# Reviewing a minibinder against an Opitutae ATP-binding protein

A leucine stands out from a helix of the target, an ATP-binding protein from Opitutae, with small alanines beside it and lysine and arginine residues nearby. The design is a 76-residue minibinder that lays two helices against this patch. Every structure and every effect on binding described here is predicted by computation, and none has been measured.

Target sequence: MSAPGDRSTRPTVHLLCGLPGCGKTTLARRMAAESGAIVLGHDERMVARHGTNPPEAEFAALAGAVTEELWREASEVVASGRDVILDWGFWTRAERDAARERVAAIGAIGVLHVVACEDKVARARTLARTATGGPVLEINGAAWDAFRARFEPPGADEGAVSSRSD

Starting binder: HMTLKDILYNLLAWLDDKYEEMKEQGASEEDLAEQRANMREMAELVFKYEAFGDDDANFNEDELEVVRYYQAIKNQ

Predicted complex (target, then binder):
């Protein structure tokens, strides 16, 4: 256990930002293998709790409950002195601002990572994953386009670590 | 001069569009299941391409015939 108040011992919470199919989960797995950080995947938890195609009318409420469940888990991991990787998406500035506040509140250092690729590539990867029928949230082309329309690229003031997956 | 990657991505997108059209038109579950199988077939080729890159030598003749089949019906 590190001494109280030693900045070098504060856990890091990594926030992975990017559209479906951009490579966030691949990056998360690589980071975890290198650092031992705990990965908390929002889509993975949604599928585990509610299946691959939860009703549209219930989706926002179910997603919100999963988000709060995962924040509670992140707090516990940070309290144990370990790093966390949030494989969630963080598409809007408001979502990223709120997440940074939560990270600070649980006593951790936040690092934003943005993963990008060409829209056509991310879209194709998403459609292929859905079509194979694995344990993934189903996302058709129209849904992908709607998510793209919501996406607000991180601003320069957010200090994101950038990478590409194409 | 389209690459194999572009061909695969365009075909998968086209099959997804067709599936949604079939749903809107009230297609039977049997027809929808067949279209999902077509989409899975193309998705497997997309994943293979993603794993091995631009090396066409990794695709066997059966796989290339599948690509040519869907290109032909898409272009009709």
């Amino acid at each position: 256990m590190s001494a109280p108040g030693d900045r070098s011992t504060r856990p890091t919470v990594h926030l992975l930002c990017g559209l479906p199919g951009c490579g966030k989960t691949t990056l998360a797995r690589r980071m975890a293998a290198e650092s031992g950080a705990i990965v908390l995947g929002h889509d993975e938890r949604m599928v585990a709790r509610h299946g691959t195609n939860p009703p549209e009318a219930e989706f926002a409420a179910l997603a919100g409950a999963v988000t709060e469940e995962l924040w509670r888990e992140a707090s516990e991991v940070v309290a144990s002195g370990r790093d966390v990787i949030l494989d969630w998406g963080f598409w809007t500035r408001a979502e990223r601002d709120a997440a940074r506040e939560r990270v600070a509140a649980i006593g951790a250092i936040g690092v934003l990572h943005v993963v990008a690729c060409e829209d056509k590539v991310a879209r194709a990867r998403t459609l292929a994953r859905t079509a194979t029928g694995g344990p993934v949230l189903e996302i058709n082309g129209a849904a992908w386009d709607a998510f793209r329309a919501r996406f607000e690229p991180p601003g320069a003031d957010e200090g994101a670590v950038s990478s590409r997956s194409d | 001069h389209m690459t194999l990657k572009d061909i695969l991505y365009n075909l998968l997108a086209w099959l997804d569009d067709k599936y949604e059209e079939m749903k809107e038109q009230g297609a039977s579950e049997e027809d929808l299941a067949e279209q999902r199988a077509n989409m899975r077939e193309m998705a497997e080729l997309v994943f293979k391409y993603e794993a091995f890159g631009d090396d066409d030598a990794n695709f066997n003749e059966d796989e290339l015939e599948v690509v040519r089949y869907y290109q032909a019906i898409k272009n009709q």

On the binder's first helix, D6 and N10 engage target K120, Y9 rests against K120, V121 and A124, and L12 covers A128 and that central leucine, L127. Binder D16 also meets L127 and hydrogen-bonds to the backbone of target G141, while binder E20 hydrogen-bonds to N140. From the second helix, A43, V46 and F47 gather around target A128, R40 leans on T132, and E50 forms a salt bridge with R125.

Each candidate is compared with the baseline, the best design so far. All edits are to the binder.

## R40→S/F47→W

R40→S/F47→W is predicted to be harmless but no help, so the baseline stands. Serine gives up the arginine's contact with target T132 and only grazes A131. Tryptophan lies against target A128 and R129 as phenylalanine does, and hydrogen-bonds to T132. The changes may offset each other, or both may matter little.

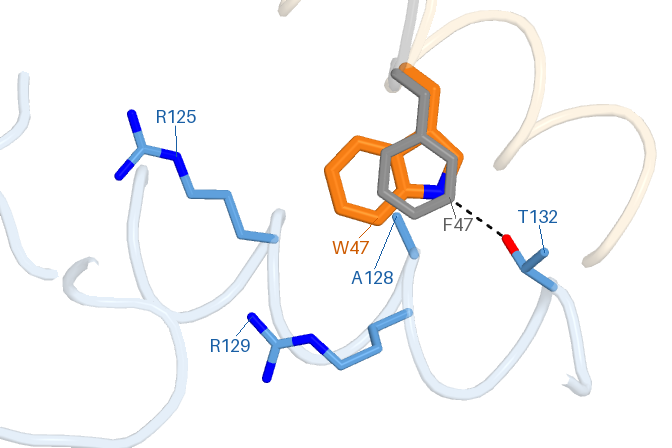
F47→W beside target R125, A128, R129 and T132, with the old side chain gray, the new one orange and target residues blue. The close-ups each come from a single predicted structure, whose polar contacts are dashed; a bond that most other predictions lack is treated as absent in the text.

## E41→Q/F47→H

E41→Q/F47→H brings a predicted gain, and both edits enter the baseline. Position 41 has no lasting target contact with either side chain. Histidine loses the ring's packing against target R129 but stays on A128 and T132, adding hydrogen bonds to T132 and the A128 backbone. A compact polar ring plausibly suits this spot, although its effect is not separated from that of Q41.

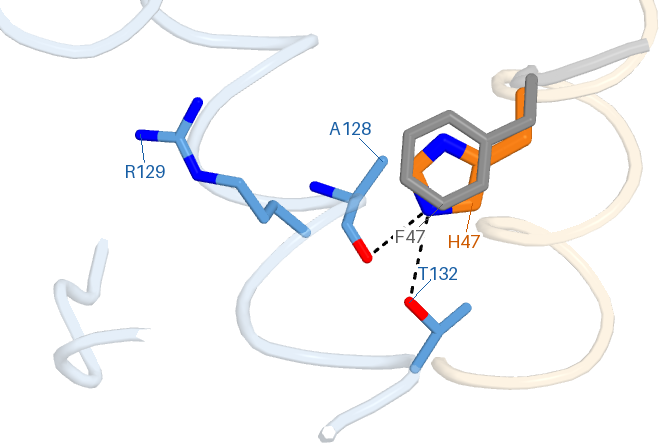
F47→H with target A128, R129 and T132.

## R40→K/H47→K

With R40→K/H47→K the predicted loss is large, and the candidate is dropped. In the baseline, R40 only brushes target A131 and T132, whereas H47 hydrogen-bonds to A128 and T132. The candidate cannot be placed reliably, so its contacts are unknown. A flexible, positive lysine may be a poor substitute for the ring so near target R129.

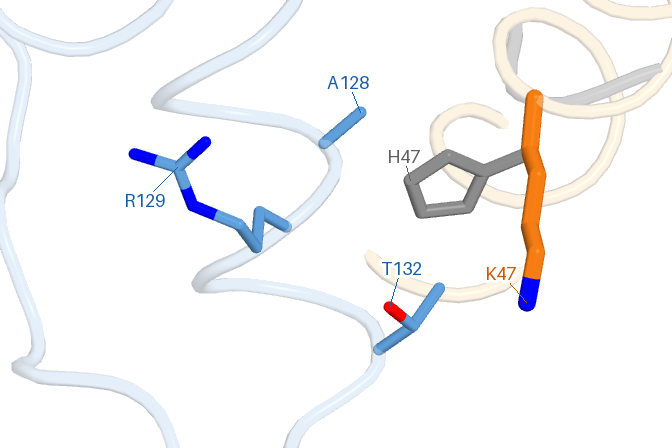
H47→K laid onto the earlier pose, with target A128, R129 and T132.

## L12→I/N60→T

L12→I/N60→T ranks higher and becomes the baseline. Leucine touches target L127 and A128, while isoleucine shifts to A124 and L127. Loop position 60 makes no steady contact before or after, and binder H47 stops packing against T132. Isoleucine branches closer to the backbone and may fit better beside the small alanine, but the loop edit could also contribute.

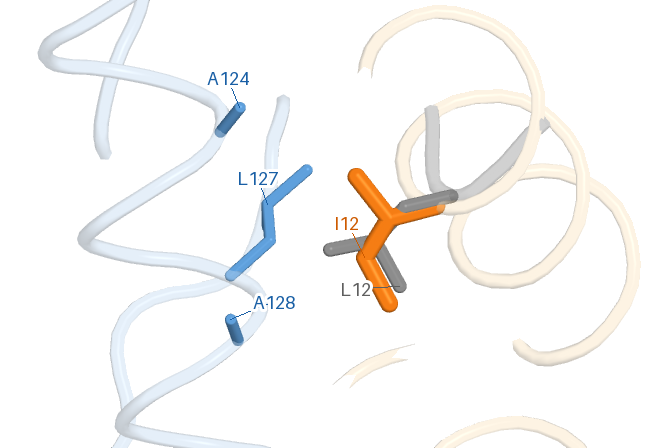
L12→I with target A124, L127 and A128.

## A13→E/E20→L

The pair A13→E/E20→L is computed to be neutral and is not kept. Where alanine scarcely reaches target R123 and L127, glutamate forms a salt bridge with the first and rests on the second. L20 trades the hydrogen bond to target N140 for simple packing, and binder D6 loses its bridge to K120. Gains and losses may cancel.

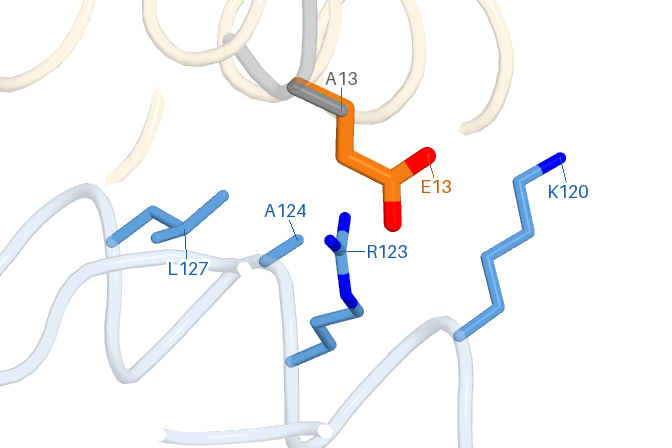
A13→E with target K120, R123, A124 and L127.

## I12→K/A13→V

I12→K/A13→V ranks far lower, leaving the baseline in place. No dependable arrangement of the complex emerges. Lysine would put a charge where I12 covers nonpolar target A124 and L127, and valine, a poorer helix former than alanine, would add bulk near R123. Either could be responsible.

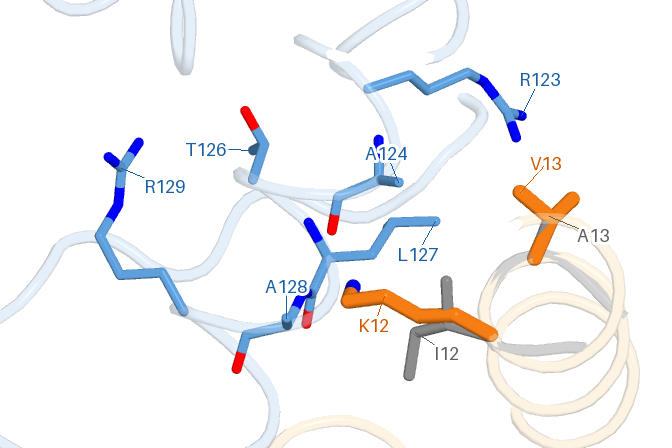
I12→K/A13→V laid onto the earlier pose, near target R123, A124, L127 and A128.

## N10→R/A13→I

N10→R/A13→I is predicted to be very harmful and is discarded. Baseline N10 hydrogen-bonds to target K120, and A13 sits at the edge of R123 and L127. The new placement is too uncertain to read. Arginine might be repelled by this positive stretch, or branched isoleucine might crowd it.

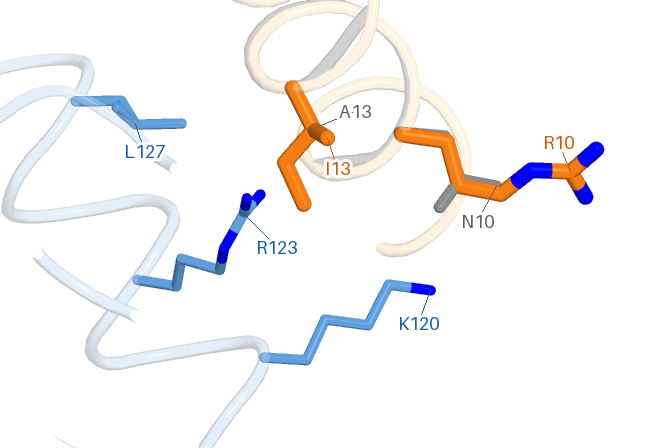
N10→R/A13→I superimposed on the earlier pose, with target K120, R123 and L127.

## D6→N/E50→L

A predicted loss follows D6→N/E50→L, so neither edit is retained. Each removes a negative charge facing a positive one. N6 keeps only a glancing contact with target K120, and L50 still lies along R125 but cannot form a salt bridge. Weaker charge pairing is the likely cause, though this candidate cannot show which bridge matters more.

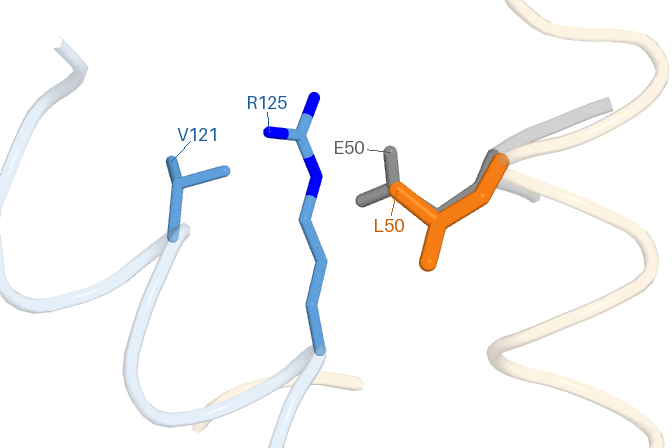
E50→L with target V121 and R125.

## D16→F/H47→E

D16→F/H47→E is computed to be unfavorable, and the baseline holds. Phenylalanine spreads across target L127, T130, A131 and N140 but forfeits the aspartate's hydrogen bond to the G141 backbone. E47 touches target T132 without the histidine's hydrogen bond or its contact with A128. The wider packing apparently fails to repay what is lost.

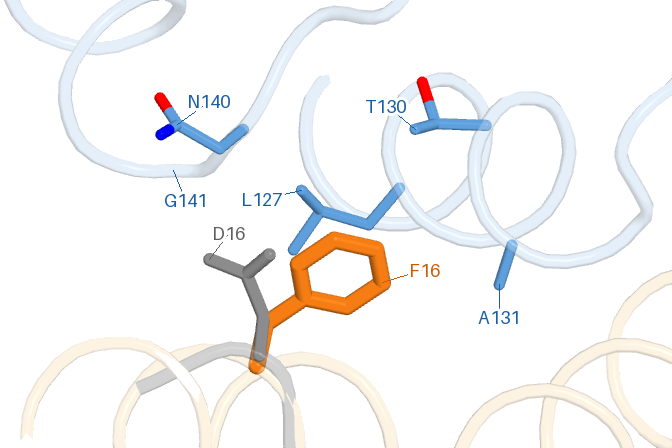
D16→F with target L127, T130, A131, N140 and G141.

## I12→T/E50→F

For I12→T/E50→F the prediction is a large loss, and the edits are set aside. Threonine, smaller and more polar than isoleucine, keeps target L127 but lets go of A124. F50 lies against target V121 and R125 with no salt bridge. Both nonpolar replacements of E50 accompany losses, which suggests that its charge matters.

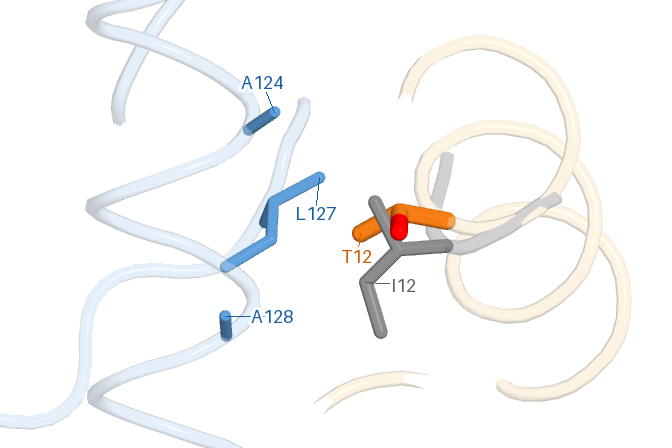
I12→T with target A124, L127 and A128.

## I12→L/D16→H

I12→L/D16→H ranks far below the baseline and is not adopted. The model offers no trustworthy pose to compare with I12 on target A124 and L127, or D16 on L127 and G141. Since earlier baselines accommodate L12, suspicion falls on histidine, which may be unable to reproduce the aspartate's hydrogen bond to the backbone.

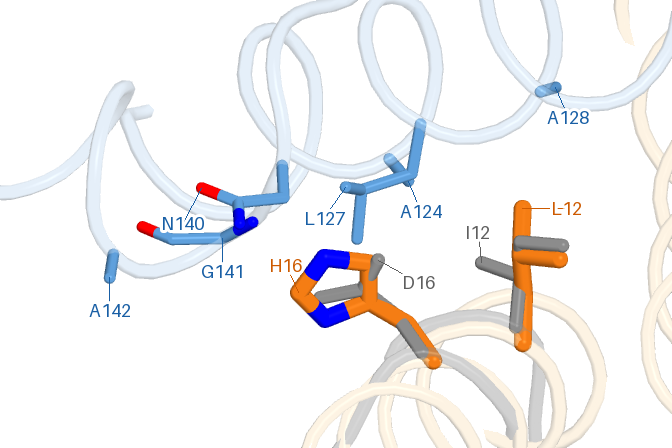
I12→L/D16→H laid onto the earlier pose, near target A124, L127, A128, N140 and G141.

## D6→M/E44→R

D6→M/E44→R leaves the predicted ranking about level, and the baseline is unchanged. Methionine abandons the salt bridge with target K120, and position 44 has no stable contact either way. That bridge therefore looks dispensable, making E50→L the likelier source of the loss with D6→N/E50→L.

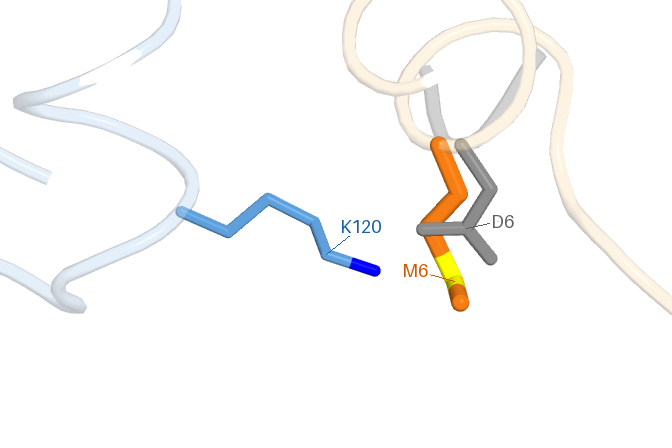
D6→M with target K120.

## L4→A/W14→F

L4→A/W14→F is predicted to be helpful, and both edits are carried forward. Neither of these first-helix positions engages the target steadily, before or after, and the bridge from binder D6 to target K120 disappears. The contacts do not explain the gain. Smaller side chains might alter how the binder's own helices settle.

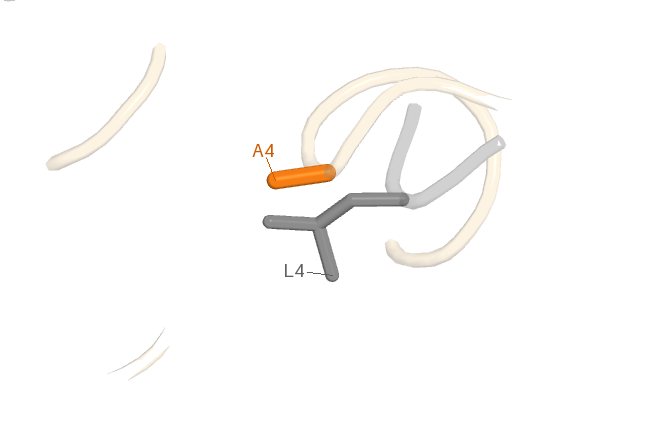
L4→A, with no target residue near enough to draw.

## Y9→W/A13→L

Y9→W/A13→L is computed to be strongly unfavorable, so the baseline stays. Tyrosine lies across target K120, V121 and A124, with binder A13 just reaching R123 and L127. The candidate finds no convincing position on the target. Enlarging both side chains may keep the helix from seating, but neither edit is tested alone.

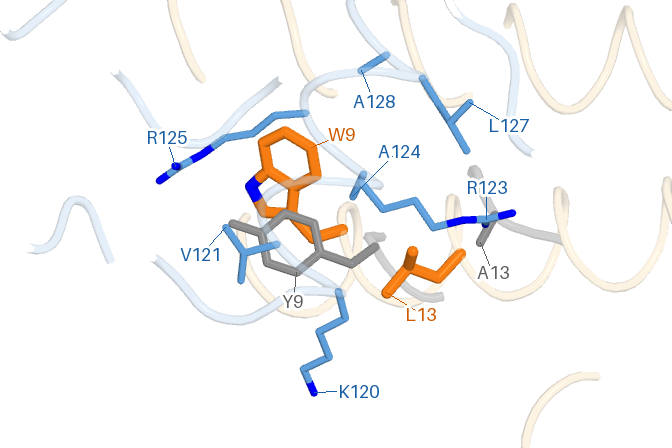
Y9→W/A13→L near target K120, V121, R123, A124 and L127.

## D16→Y/E50→Q

D16→Y/E50→Q gives a large predicted loss and is rejected. Like phenylalanine, tyrosine covers target L127, T130, A131 and N140 without bonding to G141. Glutamine preserves the packing against target R125 but not the salt bridge. Elsewhere, binder I12 gains contact with A128, while E20 loses its hydrogen bond to N140. Again, added packing seems a poor exchange for specific polar interactions.

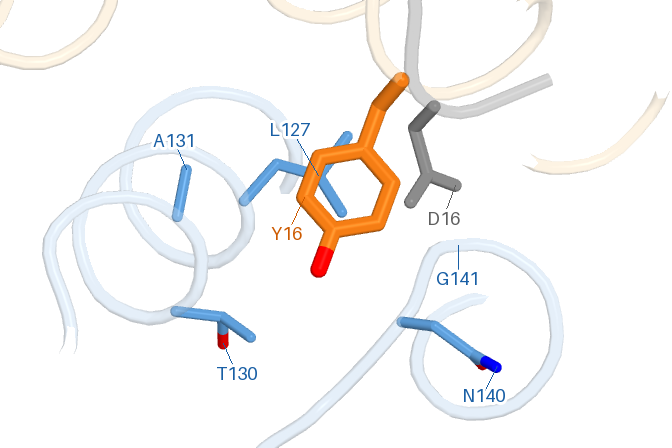
D16→Y with target L127, T130, A131, N140 and G141.

## L4→A/L12→I/W14→F/E41→Q/F47→H/N60→T together

The best design overall carries these six edits. It ranks far higher than the start, and its interface is predicted with confidence.

Final binder: HMTAKDILYNLIAFLDDKYEEMKEQGASEEDLAEQRANMRQMAELVHKYEAFGDDDANFTEDELEVVRYYQAIKNQ

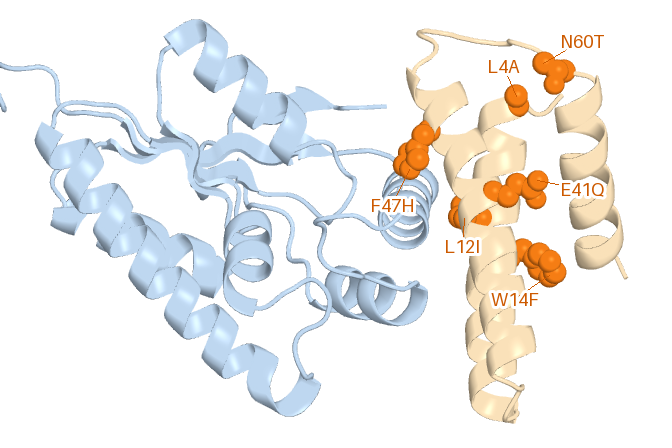
The final complex, with the target pale blue, the binder pale orange and side chains that differ from the start as orange spheres.

## What this target wants from a binder

The predictions favor a closely fitted nonpolar center: binder Y9 over target K120, V121 and A124, I12 against A124 and L127, and A43 and V46 around A128. Around it they favor specific polar partners. These are a short acid at 16 for the G141 backbone, histidine at 47 for T132 and the A128 backbone, and glutamate at 50 for R125. Binder E20 hydrogen-bonds to target N140 but appears more negotiable, and the salt bridge from D6 seems unnecessary.

Because the edits come in pairs, the cautions are inferences too. The predictions disfavor lysine or threonine at 12, aromatic rings at 16, lysine or glutamate at 47, and uncharged residues at 50. Larger nonpolar residues at 13 always accompany large predicted losses, sharing the suspicion with K12, R10 and W9, whereas glutamate is tolerated there. Overall, the predictions favor preserving the polar interactions of binder D16, H47 and E50 over simply covering more of the target.